A binder at this site has to satisfy charged side chains, exposed backbone and a little hydrophobic surface, all close together where a helix and a loop meet a set of strands. Polar groups that lose their water need new partners, while nonpolar ones need a close fit. The target is the putative primary metabolism protein HVA1 from Cryptococcaceae, and the binder is a nanobody. All structures and effects on binding here are computed, not measured, and may be mistaken.

Target sequence: MSVQDKQGQNINVGDTVYTPYRGGKHEGQVADIVTTKEEAAEKGVKNPPKVLFTDQNNKDVAHNPGTLTDLDKQK

Starting nanobody: QVQLAESGGGLVQPGGSLRLSCSASGGISSFLRMGWYRQAPGKQRELVASISSIGGGRTNYADSVKGRFTISRDNVEKRVYLEMNNLKPEDTAVYYCNAKDDEDEYWGQGTQVTVSS

Structure prediction before any mutation:
């Protein structure tokens, strides 16, 4: 099952994704994508679907796909 | 409600070893990241080691413990371990288990590690 970023682009494991925040951005390479409650529970996240990555500050994060921009899908 | 329980602390001589264990209970199946922090009297709490569920279990260590401490995780048993080798007096502290899911962070009560000759 695929998930799409805020621009409707399919997000793949390994893609660089980002989301803006105050004063900067959270950016990282997608490590996992979870789409079912079973998958989410195994990874320690809630309310799938979620895209999981480690950001530039070495923080593990889980974001709804629709809040992300997939930088590898910018053409 | 998630509860974390530490074990394995104690008194040990310099150069010795200890293995800390932390178990989680309370209906949670897994965590996004688990780890260990420590706090010595009069000092700020600091990260010792952490391990992630992301990317096959990425680890992070404080510089002061690299090569001496090893963190590992048992996803089946919902446990995290800290193997501490070549212990030094400066490792003396209360060690706290920490766990995070994507919304919440949880802390144990702490276990004392004392390294003294």
């Amino acid at each position: 099952m695929s998930v799409q970023d805020k621009q409707g682009q399919n997000i793949n494991v390994g893609d660089t994704v980002y989301t803006p925040y105050r004063g900067g951005k959270h950016e990282g390479q997608v490590a996992d994508i979870v789409t079912t409650k079973e998958e989410a529970a195994e990874k320690g996240v809630k309310n799938p679907p979620k895209v999981l990555f480690t950001d530039q500050n070495n923080k593990d994060v889980a974001h709804n796909p629709g809040t992300l921009t997939d930088l590898d899908k910018q053409k | 409600q998630v509860q974390l329980a530490e074990s394995g602390g104690g008194l040990v001589q310099p150069g010795g070893s200890l293995r800390l264990s932390c178990s989680a209970s309370g209906g949670i199946s897994s965590f996004l990241r688990m780890g260990w922090y420590r706090q010595a009297p009069g000092k700020q709490r600091e990260l010792v080691a952490s391990i992630s569920s992301i990317g096959g279990g990425r680890t992070n260590y404080a510089d002061s413990v690299k090569g001496r401490f090893t963190i590992s995780r048992d996803n089946v048993e919902k446990r995290v371990y800290l193997e501490m080798n070549n212990l030094k007096p400066e490792d003396t502290a209360v060690y706290y288990c920490n766990a995070k899911d994507d919304e919440d962070e949880y802390w144990g009560q702490g276990t004392q590690v004392t390294v003294s000759s």

Numbering runs sequentially along each chain, with no antibody scheme. At the start, the nanobody's first binding loop, CDR1, reaches the target's Ala41, Glu42 and Asp60. CDR2 lies against the strands around target Leu52, and an acidic CDR3 faces target Lys46 and Lys50. Each variant is made from the parent, the best design so far, and compared with it.

The first variant, Y106E, is about as likely to bind as the parent, by the model. Tyr106 in CDR3 only grazes target Lys46, and glutamate finds no steady partner despite its complementary charge. Binder Ser52 also loses its hydrogen bond to target Asp60. The mutation is not kept.

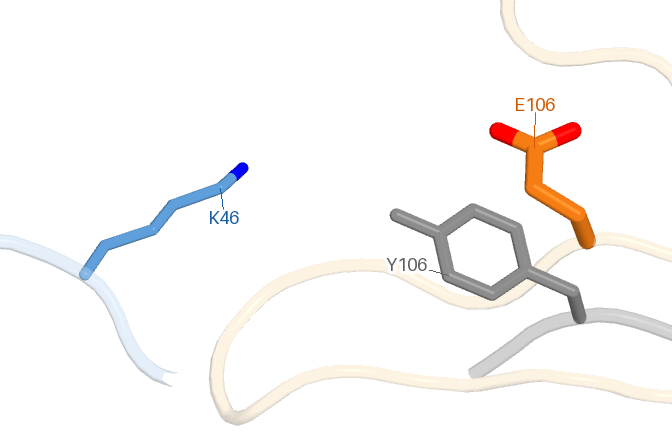
Y106E is shown near target Lys46, with the old side chain gray, the new one orange and the target blue. Throughout, dashed lines are the polar contacts of just the one model drawn; the text follows the consensus of the predictions, so the two can differ.

D104E also leaves the predicted chance of binding about level, and the parent stays. Binder Asp104 forms a salt bridge with target Lys46 that the longer glutamate loses. That bridge seems dispensable, perhaps because binder Asp101 and Glu103 pair with the same lysine.

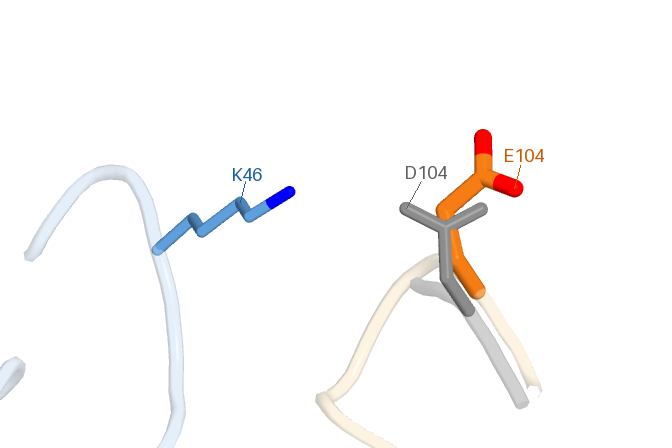
D104E is shown beside target Lys46.

With D102W, the model finds binding less likely. Asp102 in CDR3 lies against target Val45, hydrogen-bonds to the backbone of Gly44 and Lys46, and forms a salt bridge with Lys50. The variant has no reliable placement, plausibly because a bulky, neutral ring cannot replace the carboxylate.

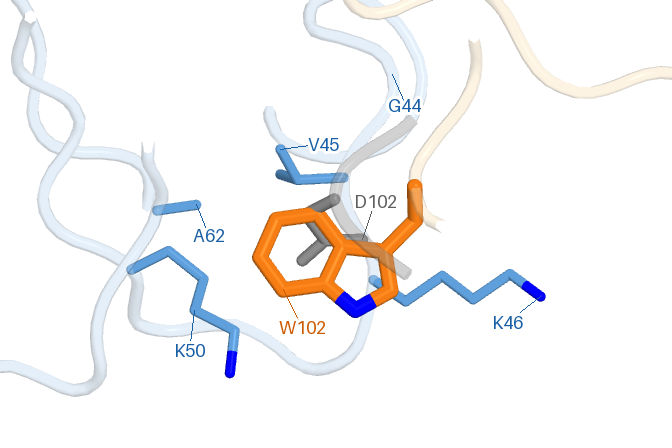
D102W is shown with target Gly44, Val45, Lys46, Lys50 and Ala62.

S30R and R33Y together make binding far less likely in the prediction. In the parent's CDR1, Ser30 hydrogen-bonds to the backbone of target Glu42, and Arg33 pairs with target Asp60. No dependable complex emerges, and the effects of the two mutations cannot be separated.

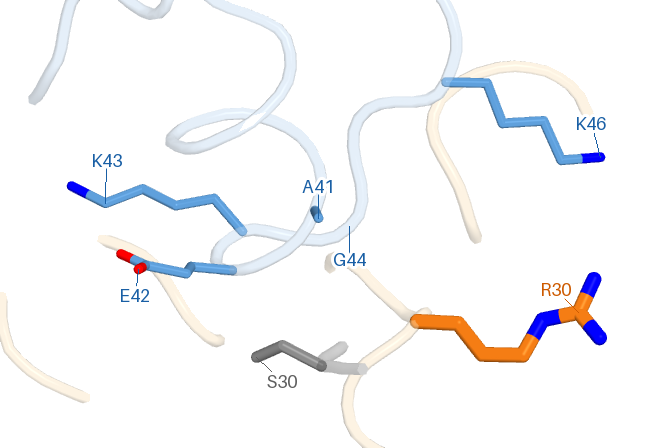
S30R is shown near target Ala41, Glu42 and Lys43.

The F31G variant is modelled as far less likely to bind. Phe31 in CDR1 only brushes target Lys43 and Gly44, so contacts do not explain why the variant cannot be placed with confidence. The ring may support the loop's shape, which a flexible glycine would loosen.

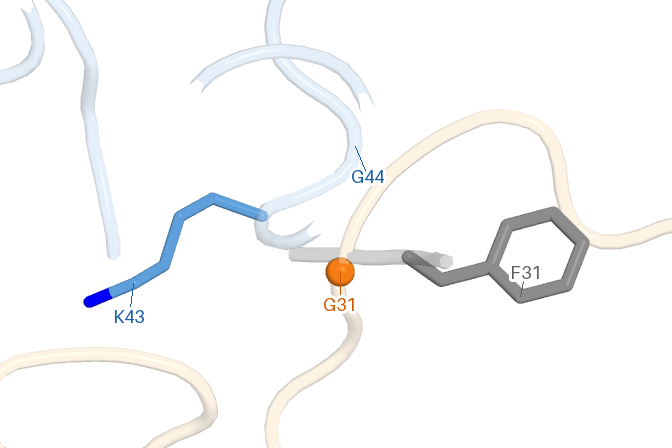
F31G is shown beside target Lys43 and Gly44.

Next comes L32K, which the model rates far less likely to bind. Binder Leu32 rests against target Asp60, so lysine might seem a natural partner, yet the variant's position is uncertain. With target Val45 and Leu52 nearby, the cost may lie in burying a charge among nonpolar groups.

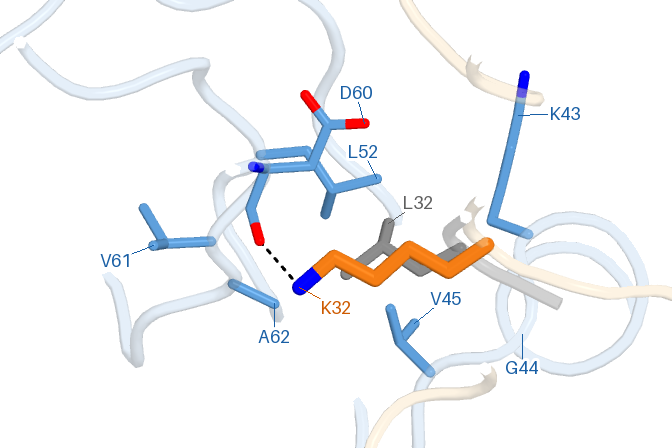
L32K is shown among target Val45, Leu52, Asp60 and Val61.

Pairing S29K with S30N makes the nanobody more likely to bind, by the model. Lys29 leans on target Ala41, where serine made a hydrogen bond to the backbone, and Asn30 preserves both the contact and the hydrogen bond with target Glu42. Hydrogen bonds from binder Ser52 to target Asp60 and from binder Glu103 to target Asn47 disappear. The contacts do not clearly account for the gain, and both mutations pass into the new parent.

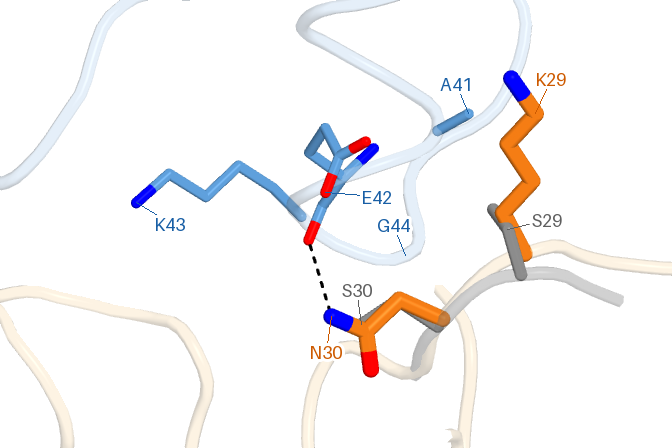
S29K and S30N are shown with target Ala41 through Gly44.

Combining L32T, S53Y and G55P leaves predicted binding far less likely. In the parent, Leu32 touches target Asp60, Ser53 hydrogen-bonds with target Lys43, and the Gly55 backbone bonds to target Asp32. The variant has no trustworthy arrangement. Tyrosine could crowd the helix, and proline restricts the backbone and removes its amide hydrogen, but no single cause is isolated.

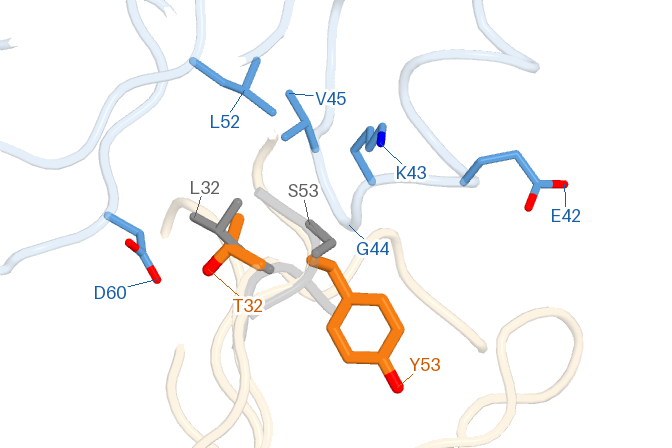
L32T and S53Y are laid onto the parent's pose near target Lys43, Val45, Leu52 and Asp60.

A variant carrying I54K and D104N is computed to be far less likely to bind. Binder Ile54 sits against target Ala31, Leu52 and Asp60, whereas Asp104 now only skims target Lys46. The new contacts are unresolved. Charge at a hydrophobic contact is the likelier culprit, though the pair cannot prove it.

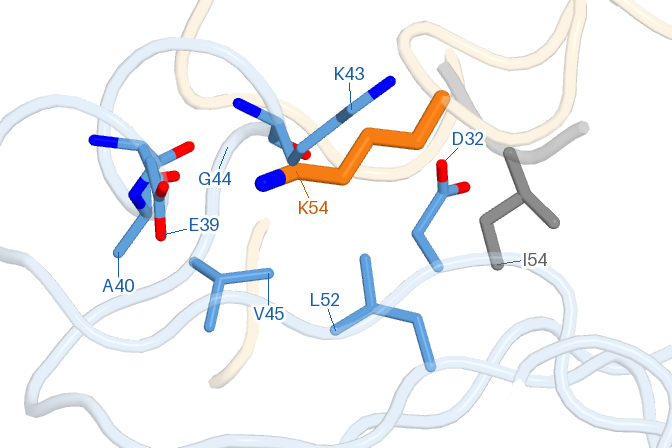
I54K is overlaid on the parent's pose near target Asp32, Lys43 and Leu52.

For N30F, S53Y and E103Y together, the model puts binding as far less likely. Large rings replace polar side chains that engage target Glu42, Lys43 and Lys46, respectively, and no convincing fit remains. Crowding and lost polar pairing could both contribute.

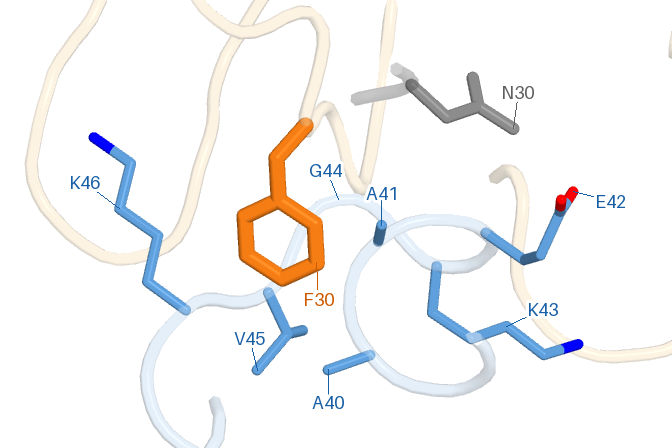
N30F is laid onto the parent's pose beside target Ala41, Glu42 and Lys43.

F31Q with D102S gives a nanobody far less likely to bind, according to the model. Serine cannot reproduce the salt bridge from binder Asp102 to target Lys50, and glutamine replaces the ring near target Lys43 and Gly44. The complex is poorly defined, in keeping with the earlier single mutations at both positions.

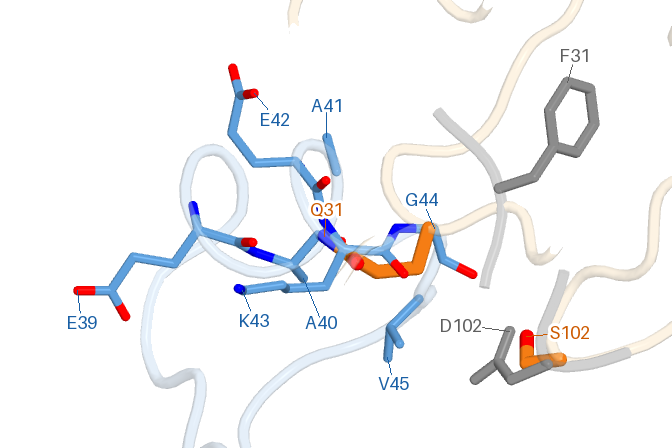
F31Q and D102S are overlaid on the parent's pose near target Glu39 through Val45.

I54V scarcely shifts the modelled likelihood of binding. The smaller valine keeps contact with target Leu52 and Asp60 and trades Ala31 for Phe53, while binder Glu103 regains its hydrogen bond to target Asn47. Either branched hydrophobic residue appears to serve, and the parent retains isoleucine.

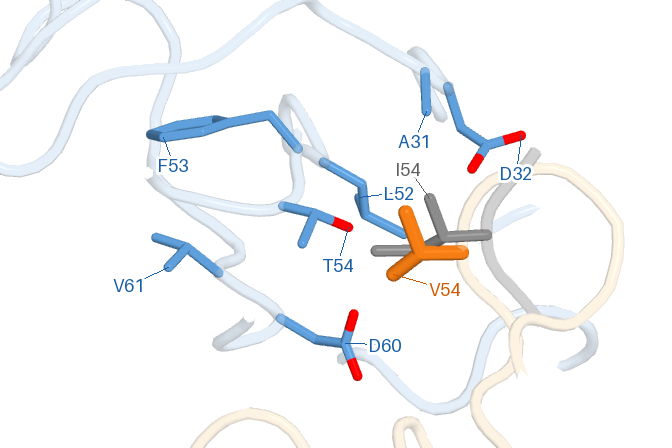
I54V is shown with target Ala31, Leu52, Phe53 and Asp60.

Under R33F, S52L and S53F, binding is predicted to be far less likely. The parent's Arg33 forms a salt bridge with target Asp60, Ser52 lightly touches that aspartate, and Ser53 bonds to the backbone of target Lys43. None of the new side chains can make such polar bonds, which may be why no clear docking results.

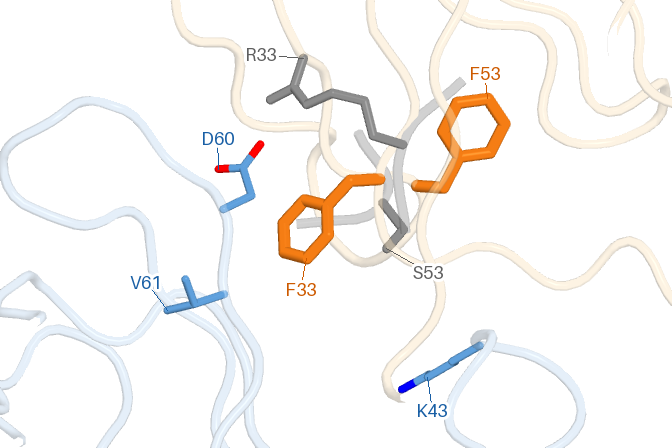
R33F and S53F are shown near target Lys43, Asp60 and Val61.

D102Y yields a variant less likely to bind, by the model. Tyrosine lies against target Val61 and Ala62, giving up aspartate's bonds to the target loop and Lys50, and binder Asp101 loses its salt bridge to target Lys46. The new packing apparently does not repay those losses.

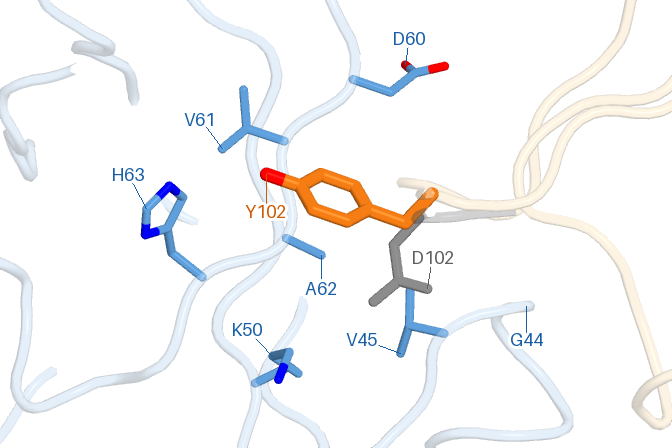
D102Y is shown with target Gly44, Val45, Lys50, Val61 and Ala62.

One position earlier, D101Y makes predicted binding more likely. Tyrosine exchanges a salt bridge with target Lys46 for packing against Gly44 and Lys46. Binder Leu32 gains contact with target Val45, and binder Asp102 with Lys46, although binder Glu103 lets go of that lysine. A ring may suit the flat glycine and the lysine's hydrocarbon stem better than another exposed charge does. This variant becomes the parent.

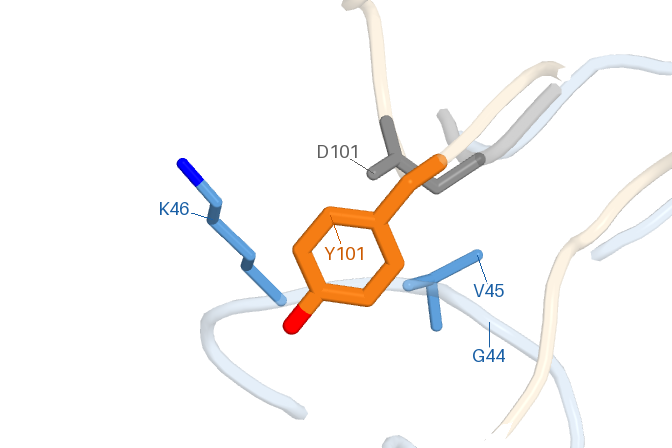
D101Y is shown beside target Gly44, Val45 and Lys46.

With N30S, L32F and I54V, the model judges the nanobody more likely to bind, and all three are kept. Where leucine touched target Val45 and Asp60, Phe32 also reaches Gly44, Leu52, Val61 and Ala62. Ser30 stays against target Glu42 without the hydrogen bond, and Val54 holds target Leu52 and Asp60 but loses Phe53, which isoleucine touches in this parent. Binder Arg58 gains contact with target Thr54 and a salt bridge to Asp60. Phenylalanine's broad reach is a plausible source of the gain, but it is never tested alone.

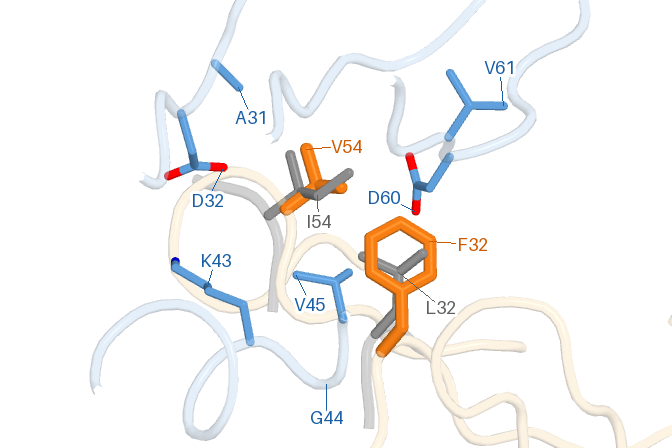
L32F and I54V are shown with target Ala31, Gly44, Val45, Asp60 and Val61.

This last variant is the best overall and is predicted to be far more likely to bind than the start. It carries S29K, L32F, I54V and D101Y, with position 30 back at serine.

Final nanobody: QVQLAESGGGLVQPGGSLRLSCSASGGIKSFFRMGWYRQAPGKQRELVASISSVGGGRTNYADSVKGRFTISRDNVEKRVYLEMNNLKPEDTAVYYCNAKYDEDEYWGQGTQVTVSS

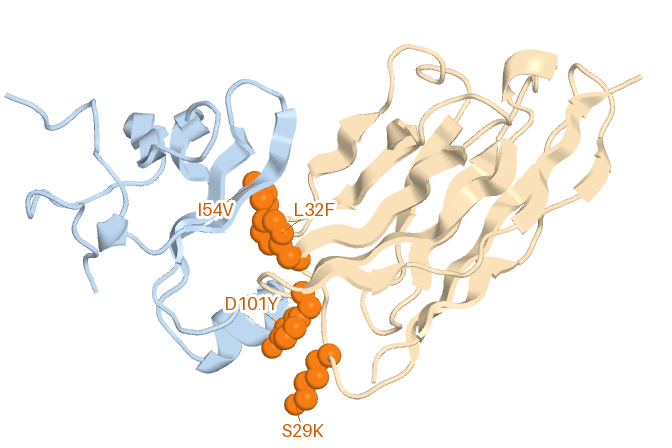
The final complex has the target in pale blue and the binder in pale orange, with side chains that differ from the start as orange spheres.

The predictions favor a binder that surrounds a nonpolar center with well-placed polar groups. That center has phenylalanine at binder position 32, spanning the target's loop and strands, and valine or isoleucine at 54 against target Leu52. In CDR3 they favor tyrosine at 101, over target Gly44 and Lys46, beside an aspartate at 102 that engages the loop backbone and Lys50. The preferred design also keeps small residues at 52, 53 and 55 for hydrogen bonds, Arg58 opposite target Asp60, serine or asparagine at 30, and Phe31 despite its slight contact.

The model disfavors lysine at binder position 32, glycine at 31 and aromatic rings at 102. With less certainty, since the evidence comes from combined mutations, it also argues against a charge at 54, bulky residues at 30 or 53, and replacing Arg33 with a ring.